User: The target is a zinc-ribbon domain-containing protein from Sphingomonadaceae.

Target sequence: MLEATTILEAAIQSRAVLVTCGCGRRARYWAPGLWWRFHRCGWNDEFGQALARFRCRSCSERAGHRIRPQRIEVVREGPGEIVLPEPEPRAWKRALSRFR

Starting minibinder: GLEAGFRRIIARYIYRMYYYYQRYRETGSPRAEAYLREAYEELEDALDDLLEKYLPYNDPVYRALFRAGFRIAEAILEFFLRLLREA

In silico complex, binder last:
């Protein structure tokens, strides 16, 4: 099994996406909802590019400008997971067709 | 300009959040709060993108407007969350 390099791949694997700031703060997202947000916004969901769409709120507030997290990685789902609105079924079905 | 862009972005997101609120009134969707919070985060990002276009990070005006934008976005979110709870 190949390791996921995109949010879509993490979503297909039914995993979570963990975003970690240099300050140590962490946010864990259920990947299907996160993918849906990226898809609706037209954002590149490859992990290297996806980091640009996150901010560490505490660090940003302290600094007075946006501070980006340092790391994005695939993890198992678990408690404290942020659950965003789920993808529309037809859009999700279209995304999956690439992997059939 | 900066001032006009700030106003346009805020207006755009007020209308978008109002749309999500209207959808809740029509359908009772349990996800209305999540959509409002999503739009709130997008509003913050849009204001920050605008600031980065016009001002350097070390300008005191940048930091003041960044913090003001943060507070404005929170106030708008809180307003619509209150409307949801009262509907």
């Amino acid at each position: 099994m190949l390791e996921a390099t995109t949010i879509l791949e993490a979503a297909i694997q039914s995993r979570a996406v963990l975003v970690t700031c240099g300050c140590g703060r962490r946010a864990r997202y259920w990947a299907p909802g996160l993918w849906w947000r990226f898809h609706r916004c037209g954002w590149n969901d490859e992990f290297g590019q996806a980091l640009a769409r996150f901010r560490c709120r505490s660090c940003s507030e302290r600094a007075g400008h946006r501070i980006r997290p340092q790391r994005i990685e695939v993890v198992r789902e678990g408690p404290g997971e942020i659950v965003l609105p789920e993808p529309e079924p037809r859009a999700w079905k279209r995304a999956l067709s690439r992997f059939r | 300009g900066l001032e006009a862009g700030f106003r346009r972005i805020i207006a755009r997101y007020i209308y978008r959040m109002y749309y999500y609120y209207q959808r809740y009134r029509e359908t009772g969707s349990p996800r209305a709060e999540a959509y409002l919070r999503e739009a709130y985060e997008e509003l913050e990002d849009a204001l920050d993108d605008l600031l980065e276009k016009y001002l350097p990070y070390n300008d005191p005006v940048y930091r003041a407007l960044f913090r003001a934008g943060f507070r404005i976005a929170e106030a708008i979110l809180e307003f619509f969350l209150r409307l949801l709870r009262e509907a």

Nothing here has been made or measured, so every structure and outcome is a computed prediction.

What does Glu41Leu do in the binder's second helix?

Reply: It ranks better and becomes the template. Glu41 forms a salt bridge with the target's Arg37, whereas leucine rests against both that arginine and the target's Leu84. Nonpolar contact probably suits this spot, and the binder's Asp45 takes over pairing with Arg37.

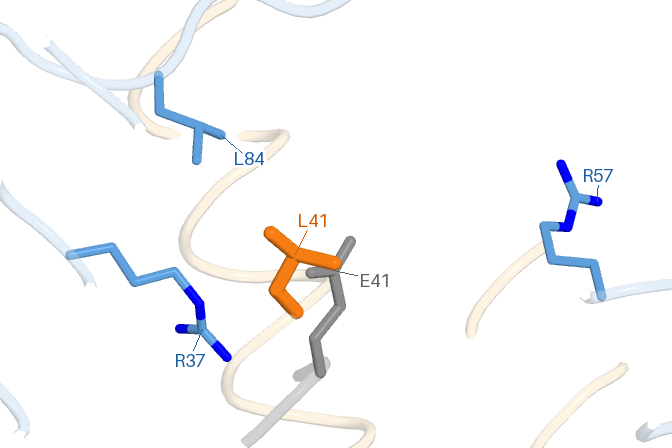
Glu41Leu near target Arg37, Arg57 and Leu84, with the old side chain gray, the new one orange and target residues blue. In every panel, a dashed line is a polar contact in that particular model; the text goes by what most predictions agree on, which may be fewer bonds.

User: What about Arg67Thr/Phe70Val, in the third helix?

Reply: The pair ranks far worse, with no reliable placement on the target. In the template, Arg67 hydrogen-bonds to the backbone of target Glu61 and Arg62, and Phe70 lies against target Arg57 and Glu61. The shorter replacements may not reach them.

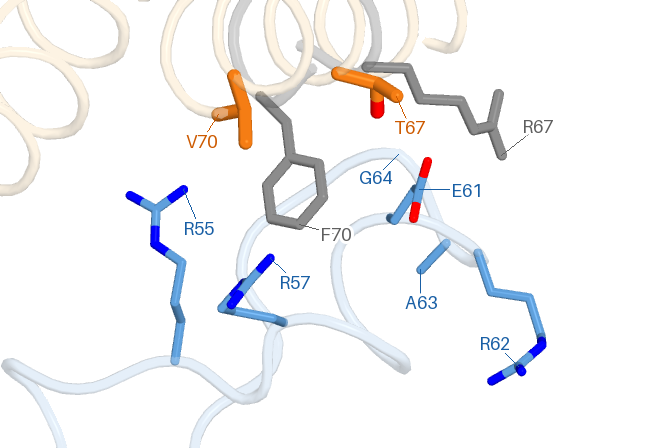
Arg67Thr/Phe70Val overlaid on the template's pose, near target Arg57, Glu61 and Arg62.

User: And Arg37Trp/Leu41Tyr/Arg63Gln/Arg67His, across both helices?

Reply: This is predicted to bind far worse, and its position is uncertain. Large rings arrive near the target's Leu84, while binder Arg63, which touches target Gly64, is replaced along with the backbone-bonding Arg67. No single mutation can be blamed.

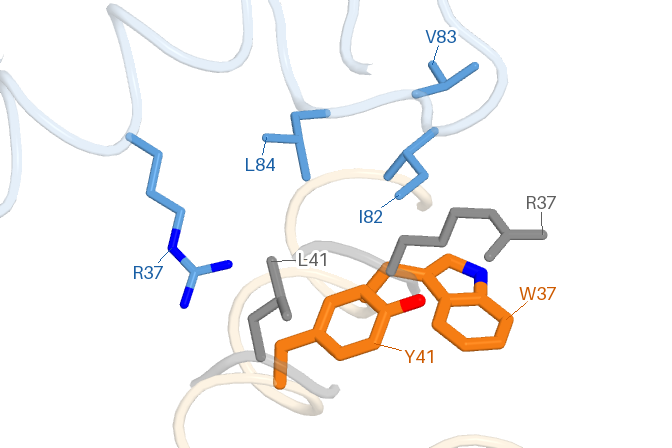
Leu41Tyr and Arg37Trp near target Arg37, Ile82 and Leu84.

User: What does Arg67Tyr do alone?

Reply: It comes out far behind in the prediction, again without a dependable pose. Arginine's long, flexible chain offers hydrogen bonds to the backbone of target Glu61 and Arg62, and a stiff ring probably cannot reproduce that geometry. This may also help explain the previous two steps.

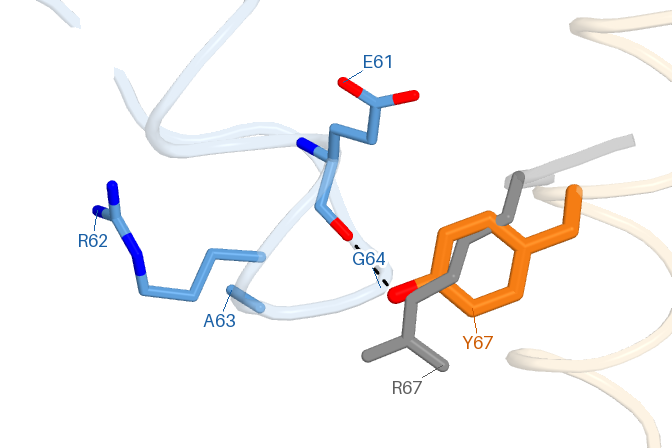
Arg67Tyr near target Glu61, Arg62 and Gly64.

User: How does Phe66Tyr/Phe70Met fare in the same helix?

Reply: The modelled interface improves, and both mutations enter the template. Tyr66 keeps the ring against target Ser60, Gly64, His65 and Arg66, and adds a hydrogen bond to Arg55. Met70 gives up phenylalanine's contacts with target Arg57 and Glu61 and only grazes Arg55. The new bond is a plausible cause, though it is not isolated.

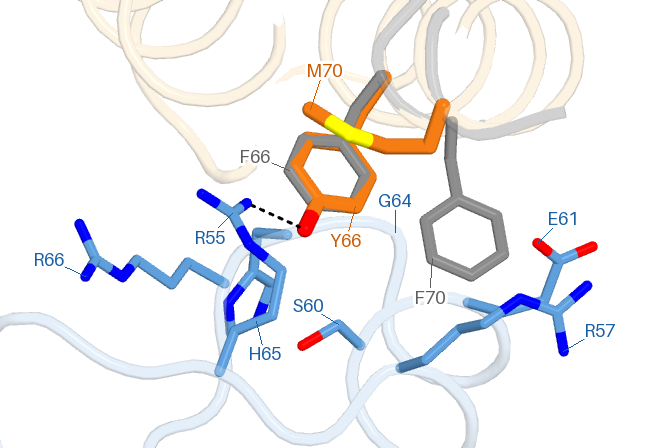
Phe66Tyr/Phe70Met near target Arg55, Arg57, Ser60 and His65.

User: What happens with Arg31His/Glu38Met/Leu41Tyr/Glu42Asp in the second helix?

Reply: The modelled interaction gets much weaker, and the binder shifts. Met38 loses glutamate's salt bridges to target Arg37 and Arg40, although Asp42 pairs with both. Tyr41 leaves target Arg37 and Leu84 for Ile82, and position 31 has no lasting contact either way. The shift also brings binder Arg16 near target Arg40, where like charges may repel.

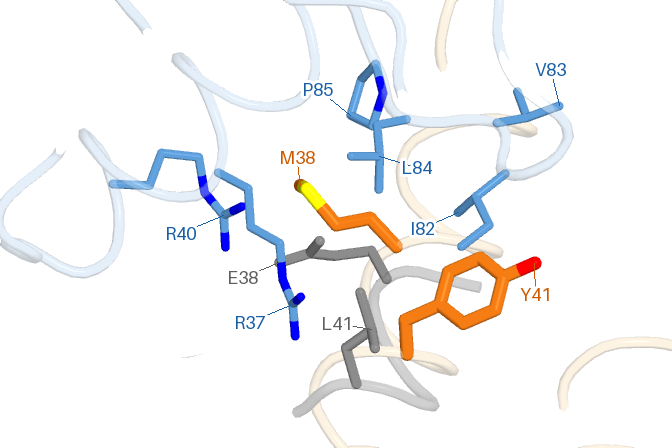
Glu38Met and Leu41Tyr near target Arg37, Arg40, Ile82 and Leu84.

User: And Arg37Ile/Glu42Asn/Asp48Glu in that helix, with Tyr57Glu in the following loop?

Reply: The set is predicted to bind better and is carried forward. Ile37 settles against target Leu84, which the arginine only brushed. Asn42 trades a salt bridge with target Arg40 for a hydrogen bond to Arg37. The longer Glu48 keeps the bridges to target Arg55 and Arg66 and leans on Arg66, while binder Asp45 gains bridges to both. Position 57 still touches target His65. Closer packing and fuller charge pairing may both contribute.

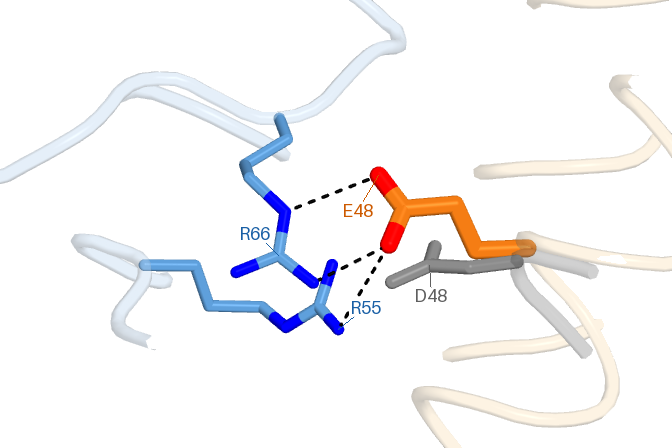
Asp48Glu near target Arg55 and Arg66.

User: What about Tyr35Leu/Glu38Phe/Glu44Asp/Glu57Arg?

Reply: It ranks far worse. In the second helix, Leu35 largely loses tyrosine's contact with target Pro85, Phe38 cannot keep the salt bridge to Arg40, and Asp44 pairs with Arg66 in place of Arg57. The loop's new arginine still touches target His65. Making the binder less acidic probably hurts against so many arginines.

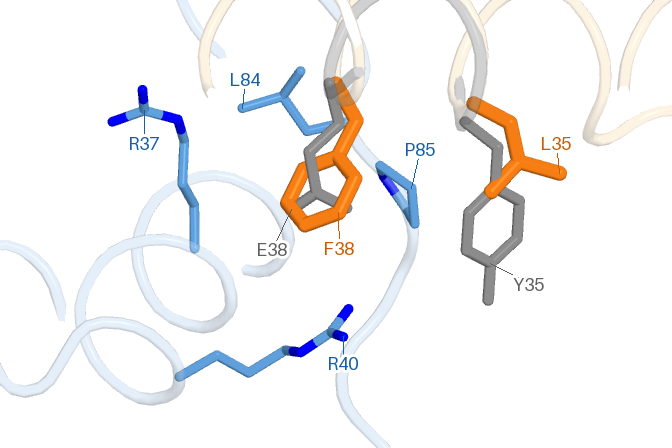
Glu38Phe and Tyr35Leu near target Arg37, Arg40 and Pro85.

User: Does Ala34Trp, early in the second helix, change anything?

Reply: The ranking is about the same, so alanine stays. It already touches target Leu84 and Pro85, and tryptophan extends the contact to Val83. There seems to be room for bulk, but no reward.

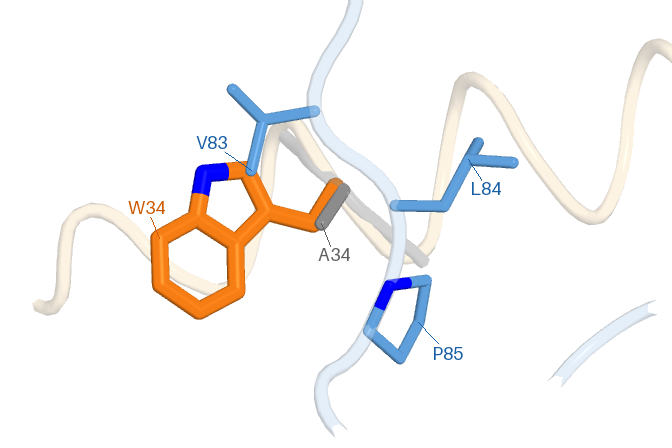
Ala34Trp near target Val83, Leu84 and Pro85.

User: And Ala34Arg/Glu38Thr/Leu41Ala/Arg71Ser?

Reply: This falls far behind in the prediction, with no trustworthy pose. It puts a charge by the target's nonpolar Leu84 and Pro85, trims Leu41, and removes the groups that pair Glu38 with target Arg40 and the third helix's Arg71 with target Glu61. Any of these could contribute.

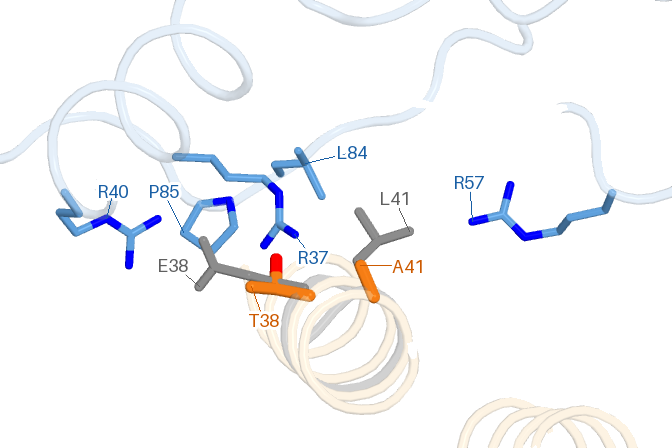
Leu41Ala and Glu38Thr overlaid on the template's pose, near target Arg37, Arg40 and Leu84.

User: How about Ala34Ile/Asn42Trp/Glu48Gln/Arg63Tyr?

Reply: Predicted binding is far worse, and the binder finds no clear placement. Gln48 lacks the charge that pairs with target Arg55 and Arg66, a plausible cost. However, Asn42's hydrogen bond and the residues beside target Leu84 and Gly64 change too.

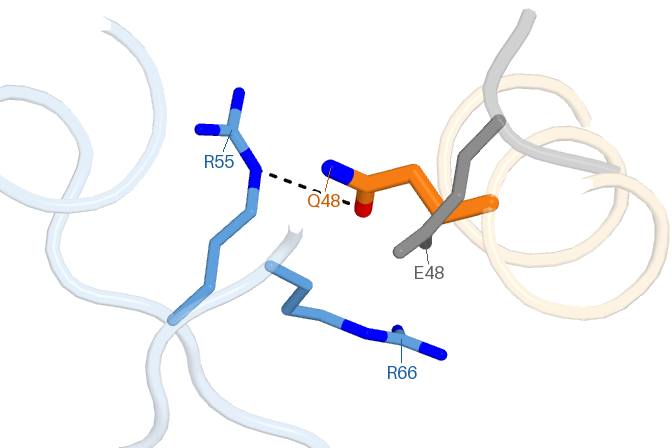
Glu48Gln near target Arg55 and Arg66.

User: What does Ile37Val/Asp45Gln/Glu48Val/Glu57Tyr do?

Reply: The modelled interface deteriorates. Val37 and Tyr57 keep their contacts with target Leu84 and His65. Gln45 and Val48, however, give up the salt bridges those positions make to target Arg37, Arg55 and Arg66, which is the likeliest cause. Binder Tyr40 also loses target Arg57.

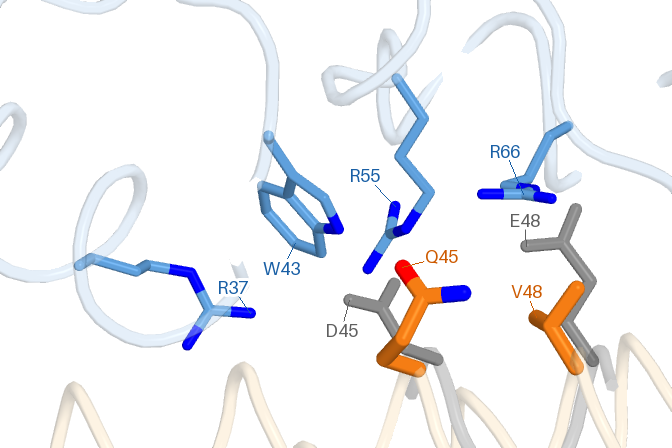
Asp45Gln and Glu48Val near target Arg37, Arg55 and Arg66.

User: And Tyr40Glu/Leu41Glu/Glu48Asp/Glu57His?

Reply: It ranks far worse despite the added acids. In the second helix, Glu40 replaces tyrosine's hydrogen bond and packing against target Arg57 with a salt bridge, and Glu41 only skims Arg37 and Leu84. Asp48 keeps its bridges, and His57 still meets target His65. Charge apparently cannot replace close packing, consistent with the first step.

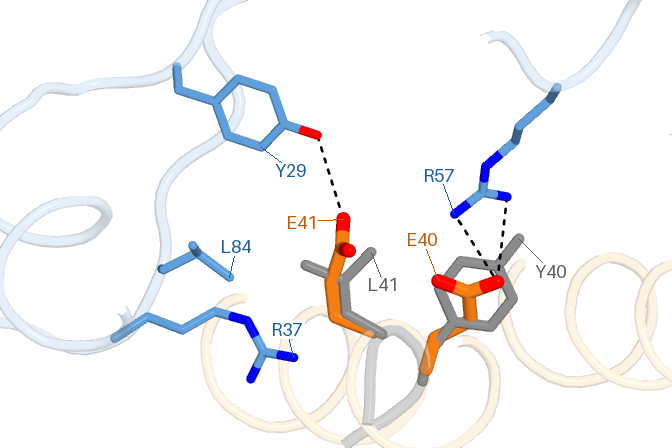
Leu41Glu and Tyr40Glu near target Arg37, Arg57 and Leu84.

User: What about Leu41Ala/Glu57Lys/Arg63Ala/Tyr66Phe?

Reply: The modelled interaction weakens sharply. Ala41 no longer reaches target Leu84, Phe66 drops the hydrogen bond to Arg55, and Lys57 scarcely meets His65, though Ala63 still touches Gly64. Binder Glu44 and Glu48 also lose bridges to target Arg57 and Arg55, respectively, so the cost may be shared.

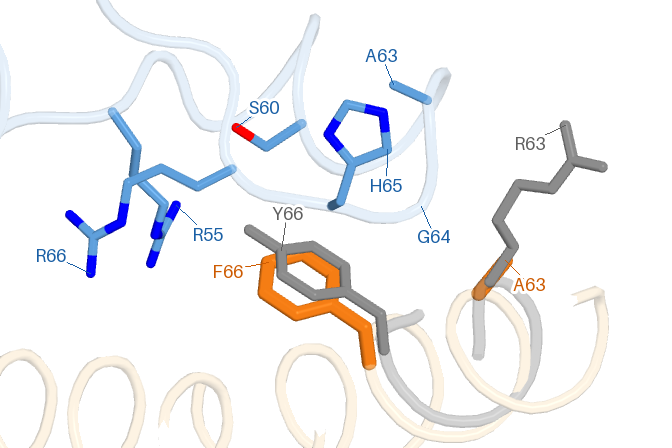
Tyr66Phe and Arg63Ala near target Arg55, Gly64 and His65.

User: How does Leu41Phe/Glu57Gln/Arg63Ser/Arg67Gln compare?

Reply: It comes out roughly level in the prediction, and the template stays. Phe41 keeps leucine's partners and adds target Tyr29, Arg57 and Ile82. Gln57 hydrogen-bonds to target His65, and Ser63 still touches Gly64. Gln67 retains the bond to target Glu61's backbone but not Arg62's, so a flexible donor may partly substitute for arginine. Gains and losses could be cancelling.

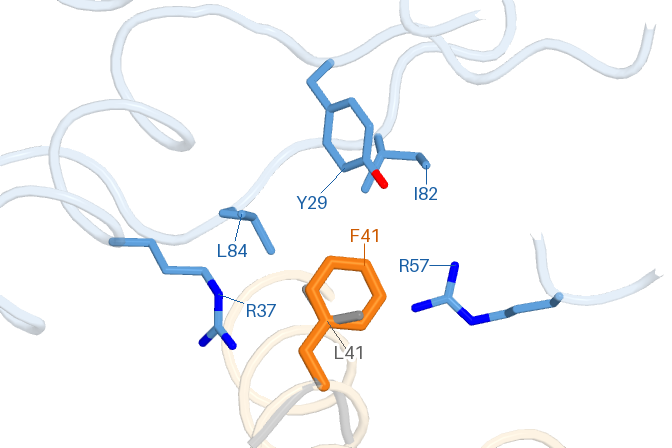
Leu41Phe near target Tyr29, Arg37, Arg57, Ile82 and Leu84.

User: And Ile37His/Leu41Tyr/Glu44Tyr/Arg63Lys?

Reply: This is predicted to bind worse. His37 leaves target Leu84, Tyr41 trades Arg37 for Ile82, and Tyr44 loses the salt bridges to Arg55 and Arg57. Binder Tyr40 lets go of target Arg57 as well. Lys63's new hydrogen bond to the backbone of target Ala63 seemingly cannot compensate.

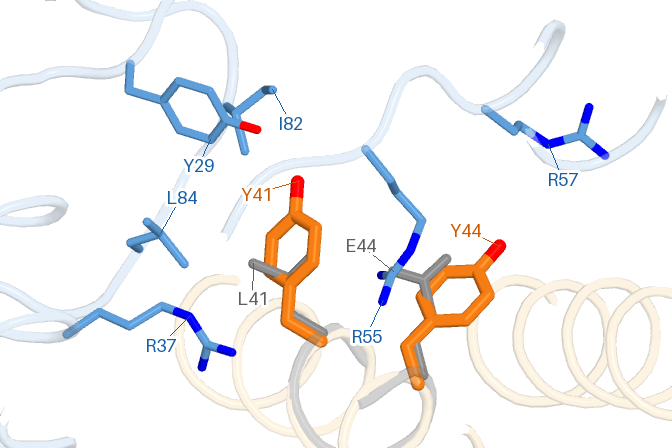
Leu41Tyr and Glu44Tyr near target Arg37, Arg55, Arg57 and Ile82.

User: What happens with Ala34Leu/Leu41Phe/Glu48Leu/Arg67Gln?

Reply: The modelled interface deteriorates greatly. Leu34 and Phe41 add contacts with target Val83 and Ile82, but Leu48 lies against Arg55 and Arg66 without balancing their charge. Gln67 keeps only its bond to target Glu61, and binder Ile37 and Tyr40 lose their partners. Since Phe41 and Gln67 appear in a level variant, Leu48 is a suspect, though not an isolated one.

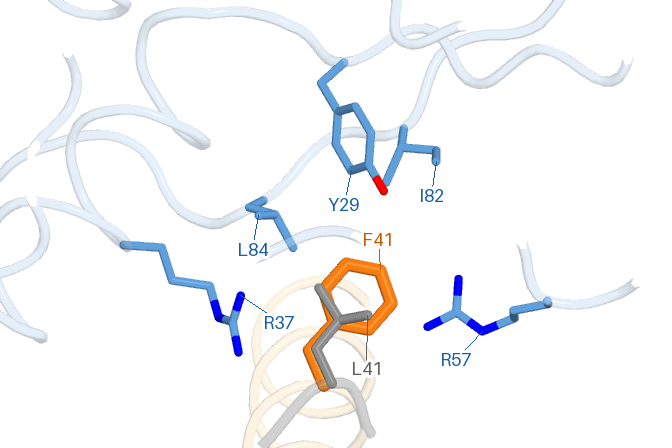
Leu41Phe near target Arg37, Ile82 and Leu84.

User: What does Arg71Trp do?

Reply: It ranks about the same and is not adopted. The salt bridge to target Glu61 disappears and tryptophan finds no stable partner, suggesting that this bridge contributes little.

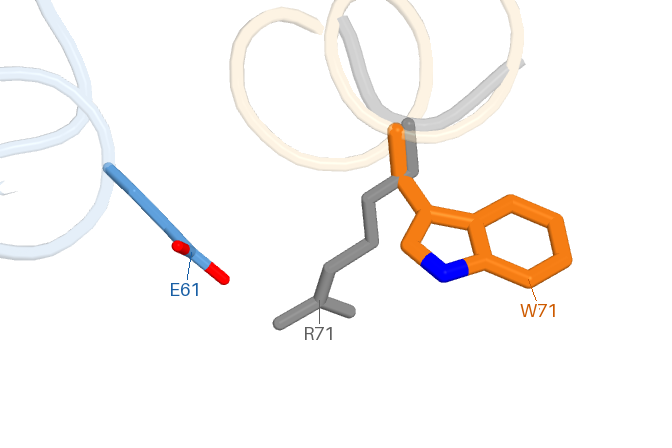
Arg71Trp near target Glu61.

User: And Ala34Leu/Tyr40Asp?

Reply: The pair comes out behind in the prediction. Leu34 adds contact with target Val83, while Asp40 swaps tyrosine's hydrogen bond and packing against Arg57 for a salt bridge. As tryptophan is tolerated at 34, losing the ring at 40 is the likelier cause.

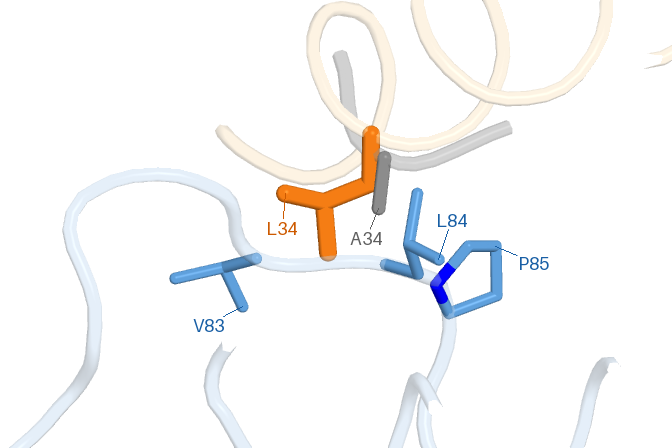
Ala34Leu near target Val83, Leu84 and Pro85.

User: Which design is best overall?

Reply: The template carrying Arg37Ile/Glu41Leu/Glu42Asn/Asp48Glu/Tyr57Glu/Phe66Tyr/Phe70Met. It ranks far better than the start, and its interface is predicted with confidence.

Final sequence: GLEAGFRRIIARYIYRMYYYYQRYRETGSPRAEAYLIEAYLNLEDALEDLLEKYLPENDPVYRALYRAGMRIAEAILEFFLRLLREA

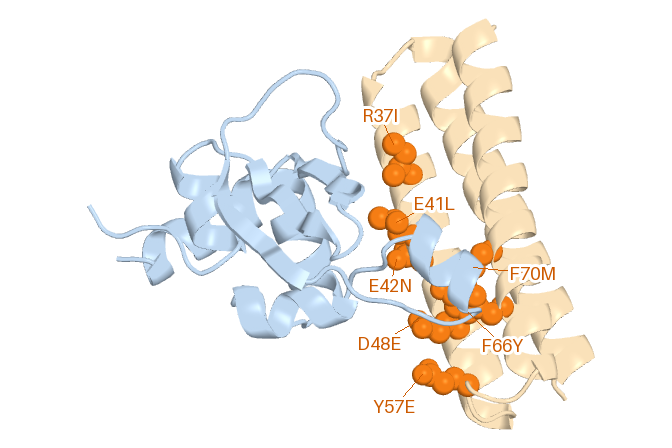
The final complex, with the target pale blue, the binder pale orange and side chains that differ from the start as orange spheres.

User: What does this target want from a binder?

Reply: The predictions favor a second helix that combines acids with nonpolar packing. Binder Glu38, Glu44, Asp45 and Glu48 pair with the target's cluster of Arg37, Arg40, Arg55, Arg57 and Arg66. Leu41, the only gain traced to a single mutation, joins Ile37, Ala34 and Tyr35 along target Leu84 and Pro85, while Tyr40 lies against target Arg57.

In the third helix, they favor Tyr66, which touches target His65 and hydrogen-bonds to Arg55, and a long, flexible donor at 67, preferably arginine, for the backbone of target Glu61 and Arg62. Binder positions 34 and 71 accept tryptophan without benefit.

The clearest things to avoid are tyrosine at 67 and glutamate at 41. On evidence from combined mutations, the predictions also disfavor neutralizing the acids, placing alanine or tyrosine at 41, and exchanging Tyr40 for an acid.